The starting design was a nanobody of 122 residues that sat against a helix and neighbouring loop of its target, a DUF3240 domain-containing protein from Microlunatus. Nothing here was measured; structures and outcomes alike were predicted.

Target sequence: MSTAVTFTFVGPAAFARLLALRLTEEGLAPRYEPPAELRDDAGSLAMVQVAFTVGTNASAVGGVVEVVRNLATRYHGRFEIDDVQVQLGGPSGRRVP

Starting nanobody: QVQLVESGGGLVQPGGSLRLSCAASGFTFSDLPMGWYRQAPGKQRELVARFSVDRSIKYADSVKGRFTISGDNAKNTVYLQMNSLKPEDTAVYYCNAIGDSPSNGYRFDHYWGQGTQVTVSS

The predicted pose of the binder on its target:
Amino acid sequence: MSTAVTFTFVGPAAFARLLALRLTEEGLAPRYEPPAELRDDAGSLAMVQVAFTVGTNASAVGGVVEVVRNLATRYHGRFEIDDVQVQLGGPSGRRVP
Amino acid sequence: QVQLVESGGGLVQPGGSLRLSCAASGFTFSDLPMGWYRQAPGKQRELVARFSVDRSIKYADSVKGRFTISGDNAKNTVYLQMNSLKPEDTAVYYCNAIGDSPSNGYRFDHYWGQGTQVTVSS
Repeated sequence: MSTAVTFTFVGPAAFARLLALRLTEEGLAPRYEPPAELRDDAGSLAMVQVAFTVGTNASAVGGVVEVVRNLATRYHGRFEIDDVQVQLGGPSGRRVP
Repeated sequence: QVQLVESGGGLVQPGGSLRLSCAASGFTFSDLPMGWYRQAPGKQRELVARFSVDRSIKYADSVKGRFTISGDNAKNTVYLQMNSLKPEDTAVYYCNAIGDSPSNGYRFDHYWGQGTQVTVSS
């Protein structure tokens, strides 16, 4: 059975890259759908929306959540993380507050 | 193509010192995390020391105060100074870098050298 942590990132692309890099640095393997790019009226890239899935074993779930929370705290609302759920190898997920 | 080449391993007596080097080439590694891991026979690969993306330096507890990681950006090289070596430090030491996937900017992969043997034996 696999465990997965899923969440949606919304924010500047640089912070999405930083999040992916921090997860990889901790030995985790994030996966994601192609980002939705949110452009301003001038056509410049302003934000991205990225759906992350991080497959891991159950003992590493806390590490994923801690990376996400540490970055959100460190960067003071420069991005949003929504719908954090933990799936323990079954059809049901759990929401993390 | 990314290449990492370690050097400086060898046989040393307990209490001795070695300095490992890792020369990187290929993609530009400016600002990407690099570090050192080790693997003893029959054990999992473990972190020894690394530059983290958060600009901190992280060490395994077992090597703190004895090992020092440093770098030379002009040579694209990372070093590990190992002092007060113990038999427990015997392992293959691997250089590691985390780099961008060529396909998009949100996937990062670990890159590994071939390793250099360090043996601490009396």

Residues are numbered sequentially along each chain, not by an antibody scheme. The binder's P33 in CDR1, V53 in CDR2, and I98 and F108 in CDR3 gathered around L21 of the target helix, while its R50 and S52 made polar contacts with target E25. Elsewhere in CDR3, D100 formed a salt bridge with target R17, and Y106 lay against target R17, Y32 and P35. Each candidate was made from the best design so far, called the parent sequence, and compared with it.

For the candidate carrying V53N and Y106R, predicted affinity fell relative to the parent sequence. The valine had rested on target L18, L21 and R22, and the tyrosine had spanned the target's helix and loop. No reliable pose emerged. Putting polar or charged groups at two packing sites was a plausible cause, but the effects could not be separated.

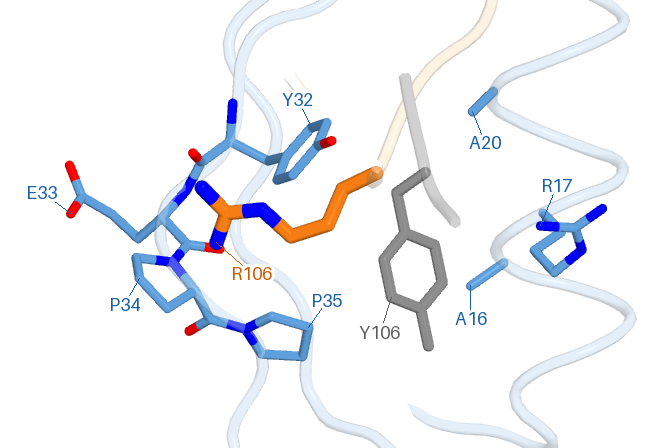
Y106R is laid onto the earlier pose near target R17, Y32 and P35, with the old side chain gray, the new one orange and target residues blue. The close-ups each come from a single predicted structure, whose polar contacts are dashed; the description keeps to bonds found in a majority of the models.

The H110F substitution in CDR3 reduced predicted affinity for the target. Histidine had made a hydrogen bond to the backbone of target T24, and the candidate could not be placed with confidence. Phenylalanine keeps an aromatic ring but has no nitrogen to form that bond, which suggested that the polar contact mattered.

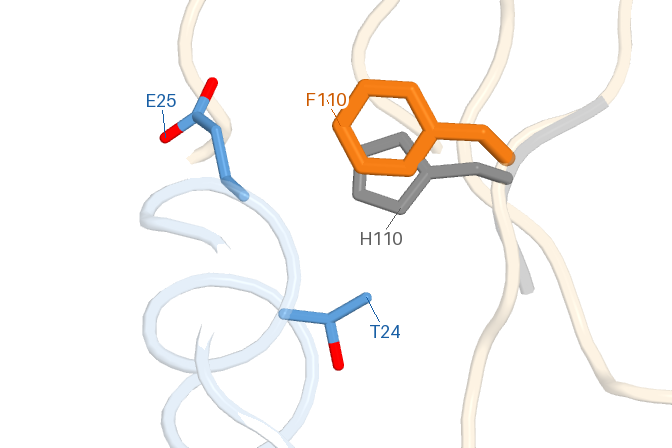
H110F is shown beside target T24 and E25.

In this model, S52N with V53I appeared to leave the binder no better or worse at binding, and neither was kept. Asparagine rested against target E25 in place of serine's hydrogen bond. Isoleucine kept the backbone bond to E25 and still touched target L21 and R22, though not L18, while binder D54 lost a backbone hydrogen bond to target R74. CDR2 seemed to tolerate some rearrangement.

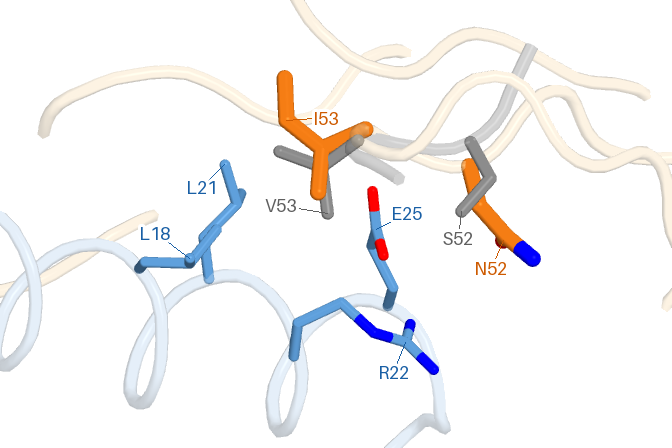
V53I and S52N are shown with target L18, L21, R22 and E25.

What S52D and F108M together did to predicted binding was reduce it. Serine had bonded to target E25, and phenylalanine had covered target R17, A20, L21 and T24. The candidate had no dependable pose. Aspartate may have repelled the glutamate, or flexible methionine may have covered the helix less well than a flat ring.

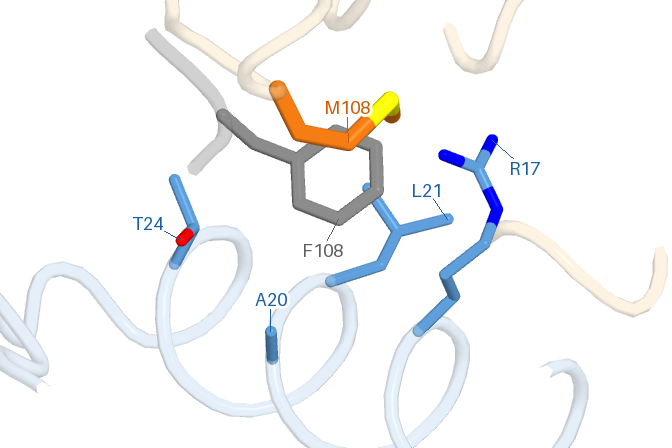
F108M is laid onto the earlier pose against target R17, A20, L21 and T24.

For the R50D candidate, computed affinity dropped below that of the parent sequence. This CDR2 arginine had lain along target E25 and formed a salt bridge with it. The new complex was too uncertain to inspect, but a short, negative side chain would be expected to lose that reach and turn attraction into repulsion.

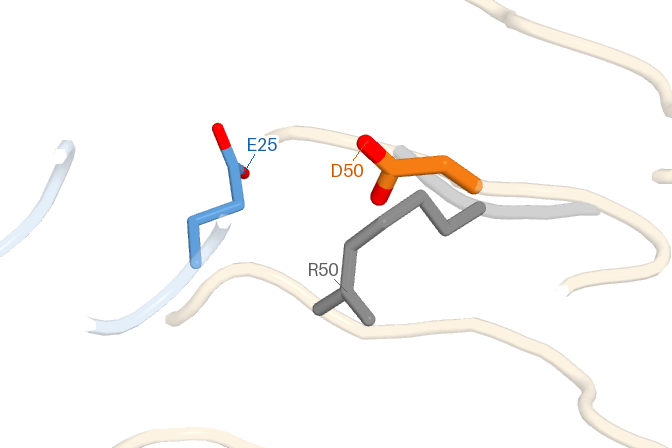
R50D is overlaid on the earlier pose beside target E25.

The R50P substitution lowered predicted affinity. No trustworthy pose was found. Proline brings no negative charge, so losing arginine's contact with target E25 may have been harmful in itself, although proline's ring and missing amide hydrogen could also have disturbed the binder's backbone.

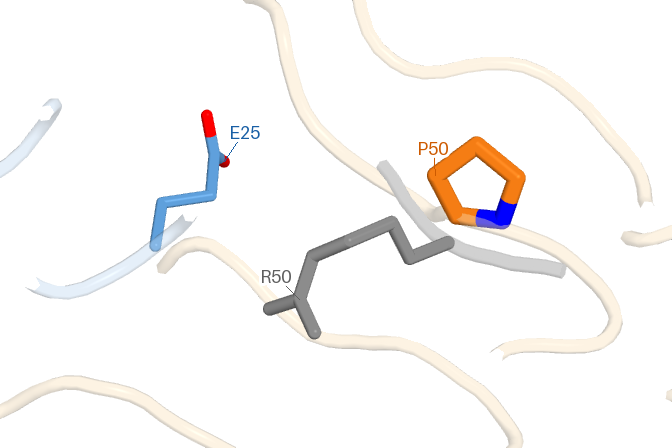
R50P is overlaid on the earlier pose next to target E25.

In the model, G105P with R107A appeared to leave the binder better at binding, and this candidate became the parent sequence. The old CDR3 residues had made backbone hydrogen bonds to target R17 and Y32, respectively. Neither replacement held a consistent contact, and binder D54 lost its backbone bond to target R74, so the contacts did not explain the gain. Proline may have stiffened the loop usefully, but neither substitution was tested alone.

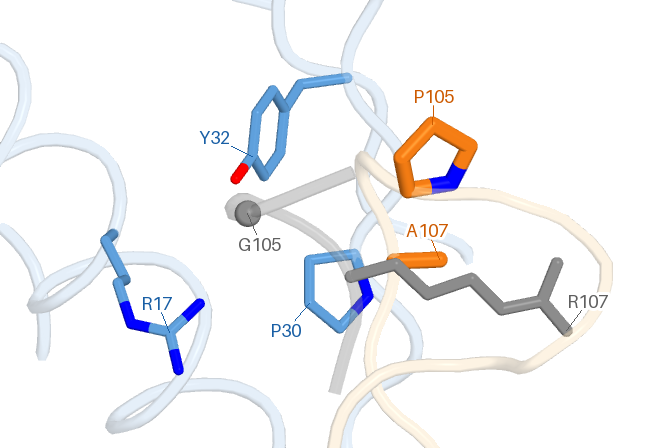
R107A and G105P are shown with target R17, P30 and Y32.

The effect of S52G on predicted binding was to weaken it. Serine's hydroxyl had bonded to target E25, and without it the binder's placement was uncertain. Since asparagine had been tolerated without that bond, the likelier cause was the loss of the whole side chain, or the extra backbone freedom that glycine gave CDR2.

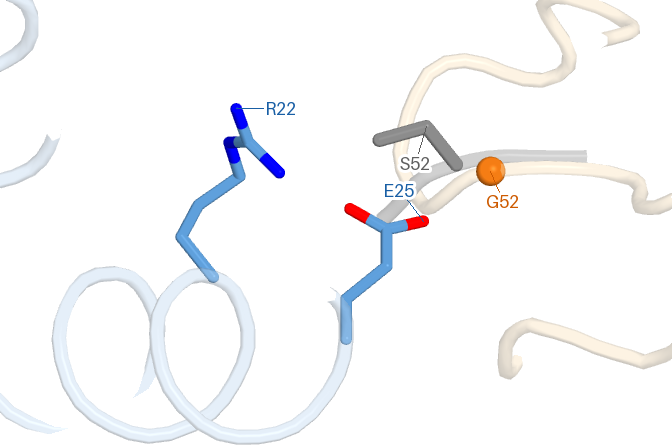
S52G is shown near target R22 and E25.

For the V53T candidate, modelled affinity declined. In the parent sequence, valine touched target L18, L21, R22 and E25; with threonine, no convincing pose formed. The two side chains are nearly the same shape, but threonine exchanges a methyl for a hydroxyl, which was probably costly to strip of water beside the target's leucines.

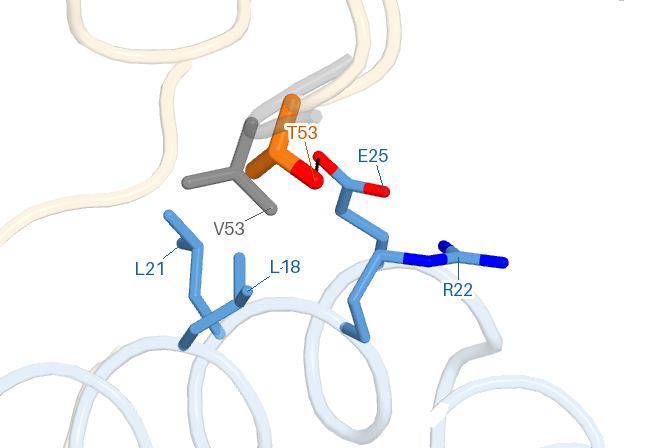
V53T is shown among target L18, L21, R22 and E25.

The S52F substitution was about neutral with respect to predicted affinity and was not carried forward. The ring leaned on target E25, replacing the hydrogen bond. Binder P33 and I98 gained contact with target L21, while binder V53 lost target L18. Packing at position 52 could apparently stand in for the polar bond.

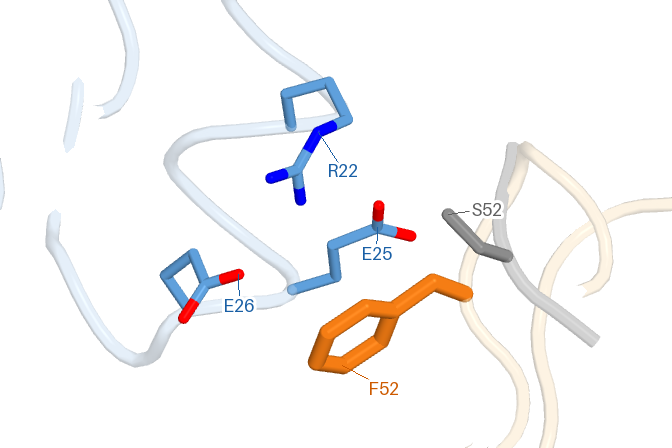
S52F is shown with target R22, E25 and E26.

In this model, N104G appeared to leave the binder far better at binding, and it was adopted into the parent sequence. The CDR3 asparagine had held no lasting contact, and glycine only grazed target Y32. Elsewhere, however, binder P33 and I98 gained packing against target L21, and binder Y106 reached target A13. Glycine can adopt backbone angles that are difficult for other residues, so it may have let the loop seat its neighbours more closely.

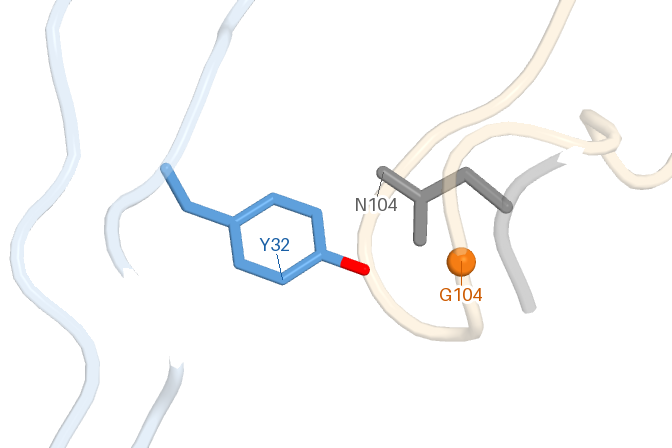
N104G is shown near target Y32, with the old binder laid onto the new pose.

What V53A did to predicted binding was essentially nothing, and valine stayed. Alanine kept the contact with target L21 and the backbone bond to target E25 but no longer reached L18 or R22. Binder D54 gained packing and a salt bridge with target R22, plus a backbone bond to target R74, perhaps in compensation. Position 53 seemed to accept a change in size more readily than added polarity.

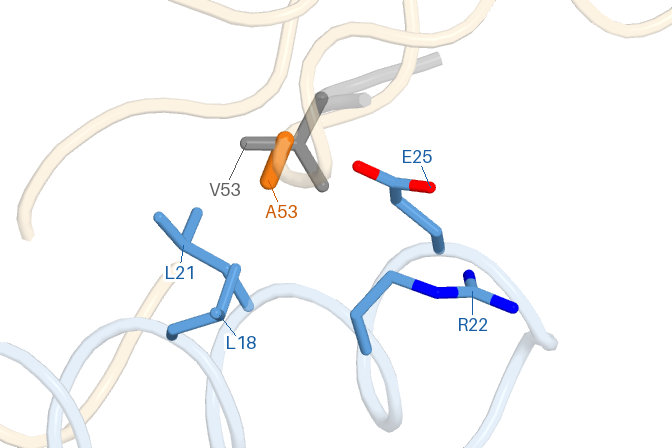
V53A is shown beside target L18, L21, R22 and E25.

For the I98T candidate, predicted affinity fell sharply. Isoleucine had packed against target L21, T24 and E25, whereas threonine reached only L21. The binder shifted, and its Y106 lost a backbone hydrogen bond to target Y32. A smaller, more polar residue near the base of CDR3 probably gave the loop too little support against the helix.

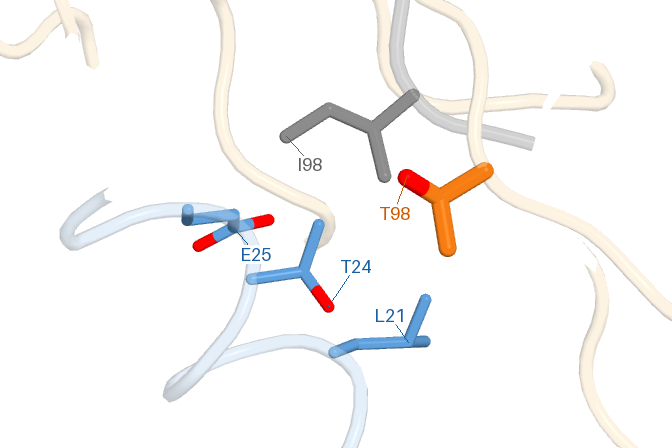
I98T is shown with target L21, T24 and E25.

The paired I98W and P105I substitutions greatly reduced computed affinity. In the parent sequence, I98 fitted against target L21, T24 and E25, and P105 by now made a backbone hydrogen bond to target R17. The candidate could not be positioned reliably. Tryptophan may have been too bulky, or removing proline may have loosened the loop; the pair did not distinguish these explanations.

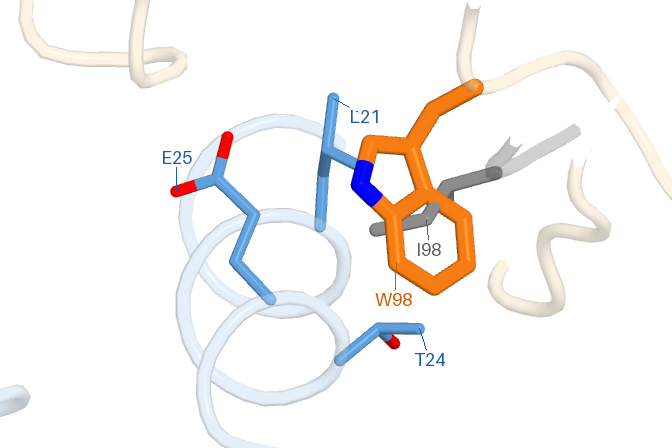
I98W is shown against target L21, T24 and E25.

In the model, Y106R alone appeared to leave the binder worse at binding. Tyrosine had occupied a largely nonpolar site formed by target A13, A16, R17, Y32, P35, V48, V50 and F52. Arginine instead lay along target Y32, E33 and P34, bonding to the backbone of Y32. The binder moved, and its P33 and I98 lost target L21. New salt bridges from binder D54 to target R22 and R74 apparently did not repay the lost packing.

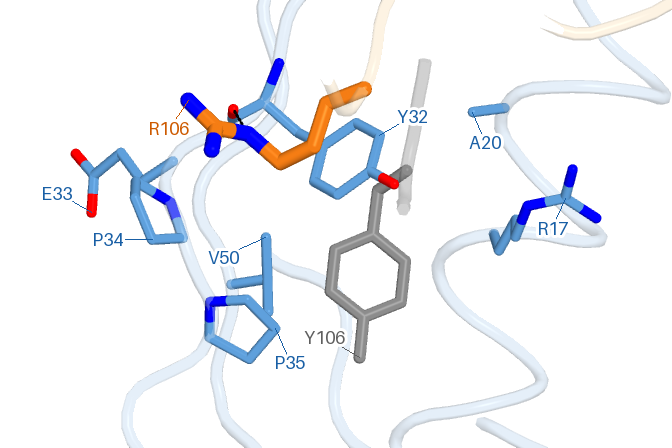
Y106R is shown with target R17, A20, Y32, E33, P34, P35 and V50.

The effect of P33N on predicted binding was to reduce it greatly. Proline had rested on target L21 and E25, but asparagine found no stable partner. In the altered pose, binder R50 no longer packed against target E25, nor binder Y106 against target A13, although binder D54 gained polar contacts with target R22 and Y75. The compact, nonpolar ring in CDR1 probably helped align the other loops.

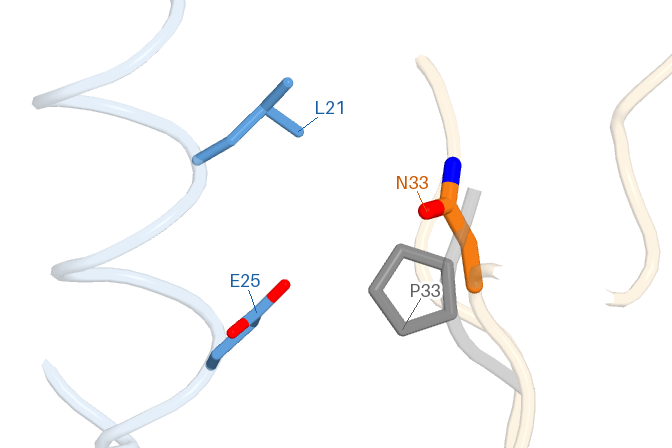
P33N is shown beside target L21 and E25.

For the candidate combining S103T and F108I, predicted affinity fell steeply. Threonine lost serine's backbone hydrogen bond to target Y32, and isoleucine kept target A20, L21 and T24 but missed R17. Binder P33 and I98 also parted from target L21, and binder P105 lost its bond to target R17. Either substitution could have unsettled CDR3, since both introduced a branch close to the backbone.

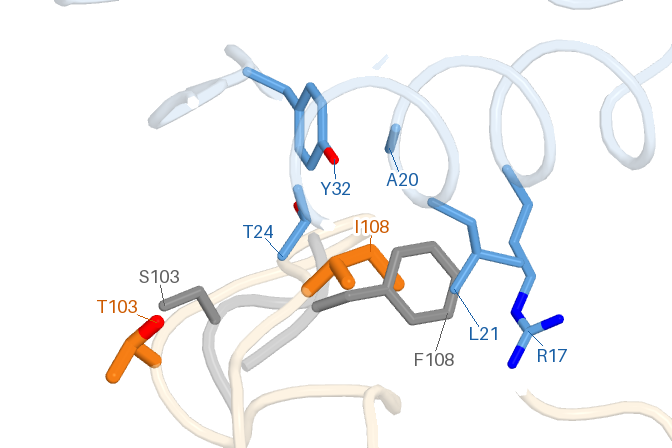
F108I and S103T are shown with target R17, A20, L21, T24 and Y32.

The best design therefore carried N104G, G105P and R107A. It was predicted to bind far better than the starting nanobody, and its interface was modelled with moderate confidence.

Final nanobody: QVQLVESGGGLVQPGGSLRLSCAASGFTFSDLPMGWYRQAPGKQRELVARFSVDRSIKYADSVKGRFTISGDNAKNTVYLQMNSLKPEDTAVYYCNAIGDSPSGPYAFDHYWGQGTQVTVSS

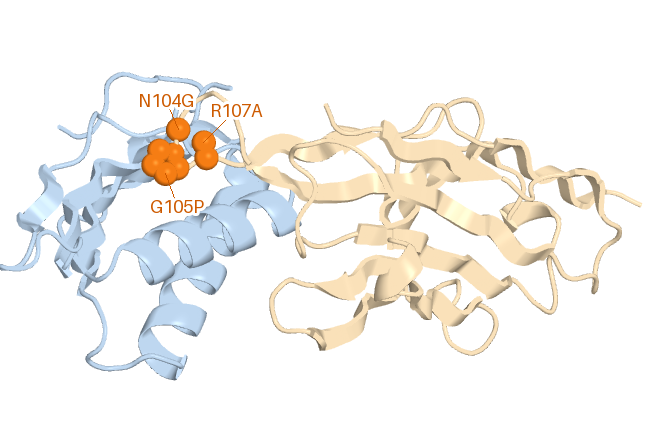
The whole final complex shows the target in pale blue, the binder in pale orange and the side chains that differ from the start as orange spheres.

The predictions favored a binder that surrounded target L21 with nonpolar side chains: proline at 33, a small or medium aliphatic residue at 53, isoleucine at 98 and phenylalanine at 108, though the last was changed only in pairs. They also favored tyrosine at 106, set among the target's helix, loop and strands. The gains came from the binder's G104 and its P105 and A107 pair, which probably acted through the shape of the loop around that tyrosine.

Around this core, the predictions favored binder R50 against target E25, finally through packing and a bond to its backbone, and binder H110 bonded to the backbone of target T24. Binder position 52 accepted uncharged side chains that reached E25. Salt bridges from binder D100 to target R17 and from binder K58 to target E26 were present but untested. The changes to avoid in the binder, on these predictions, were polar replacements at 33, 53 and 98, arginine at 106, aspartate or proline at 50, glycine at 52 and phenylalanine at 110.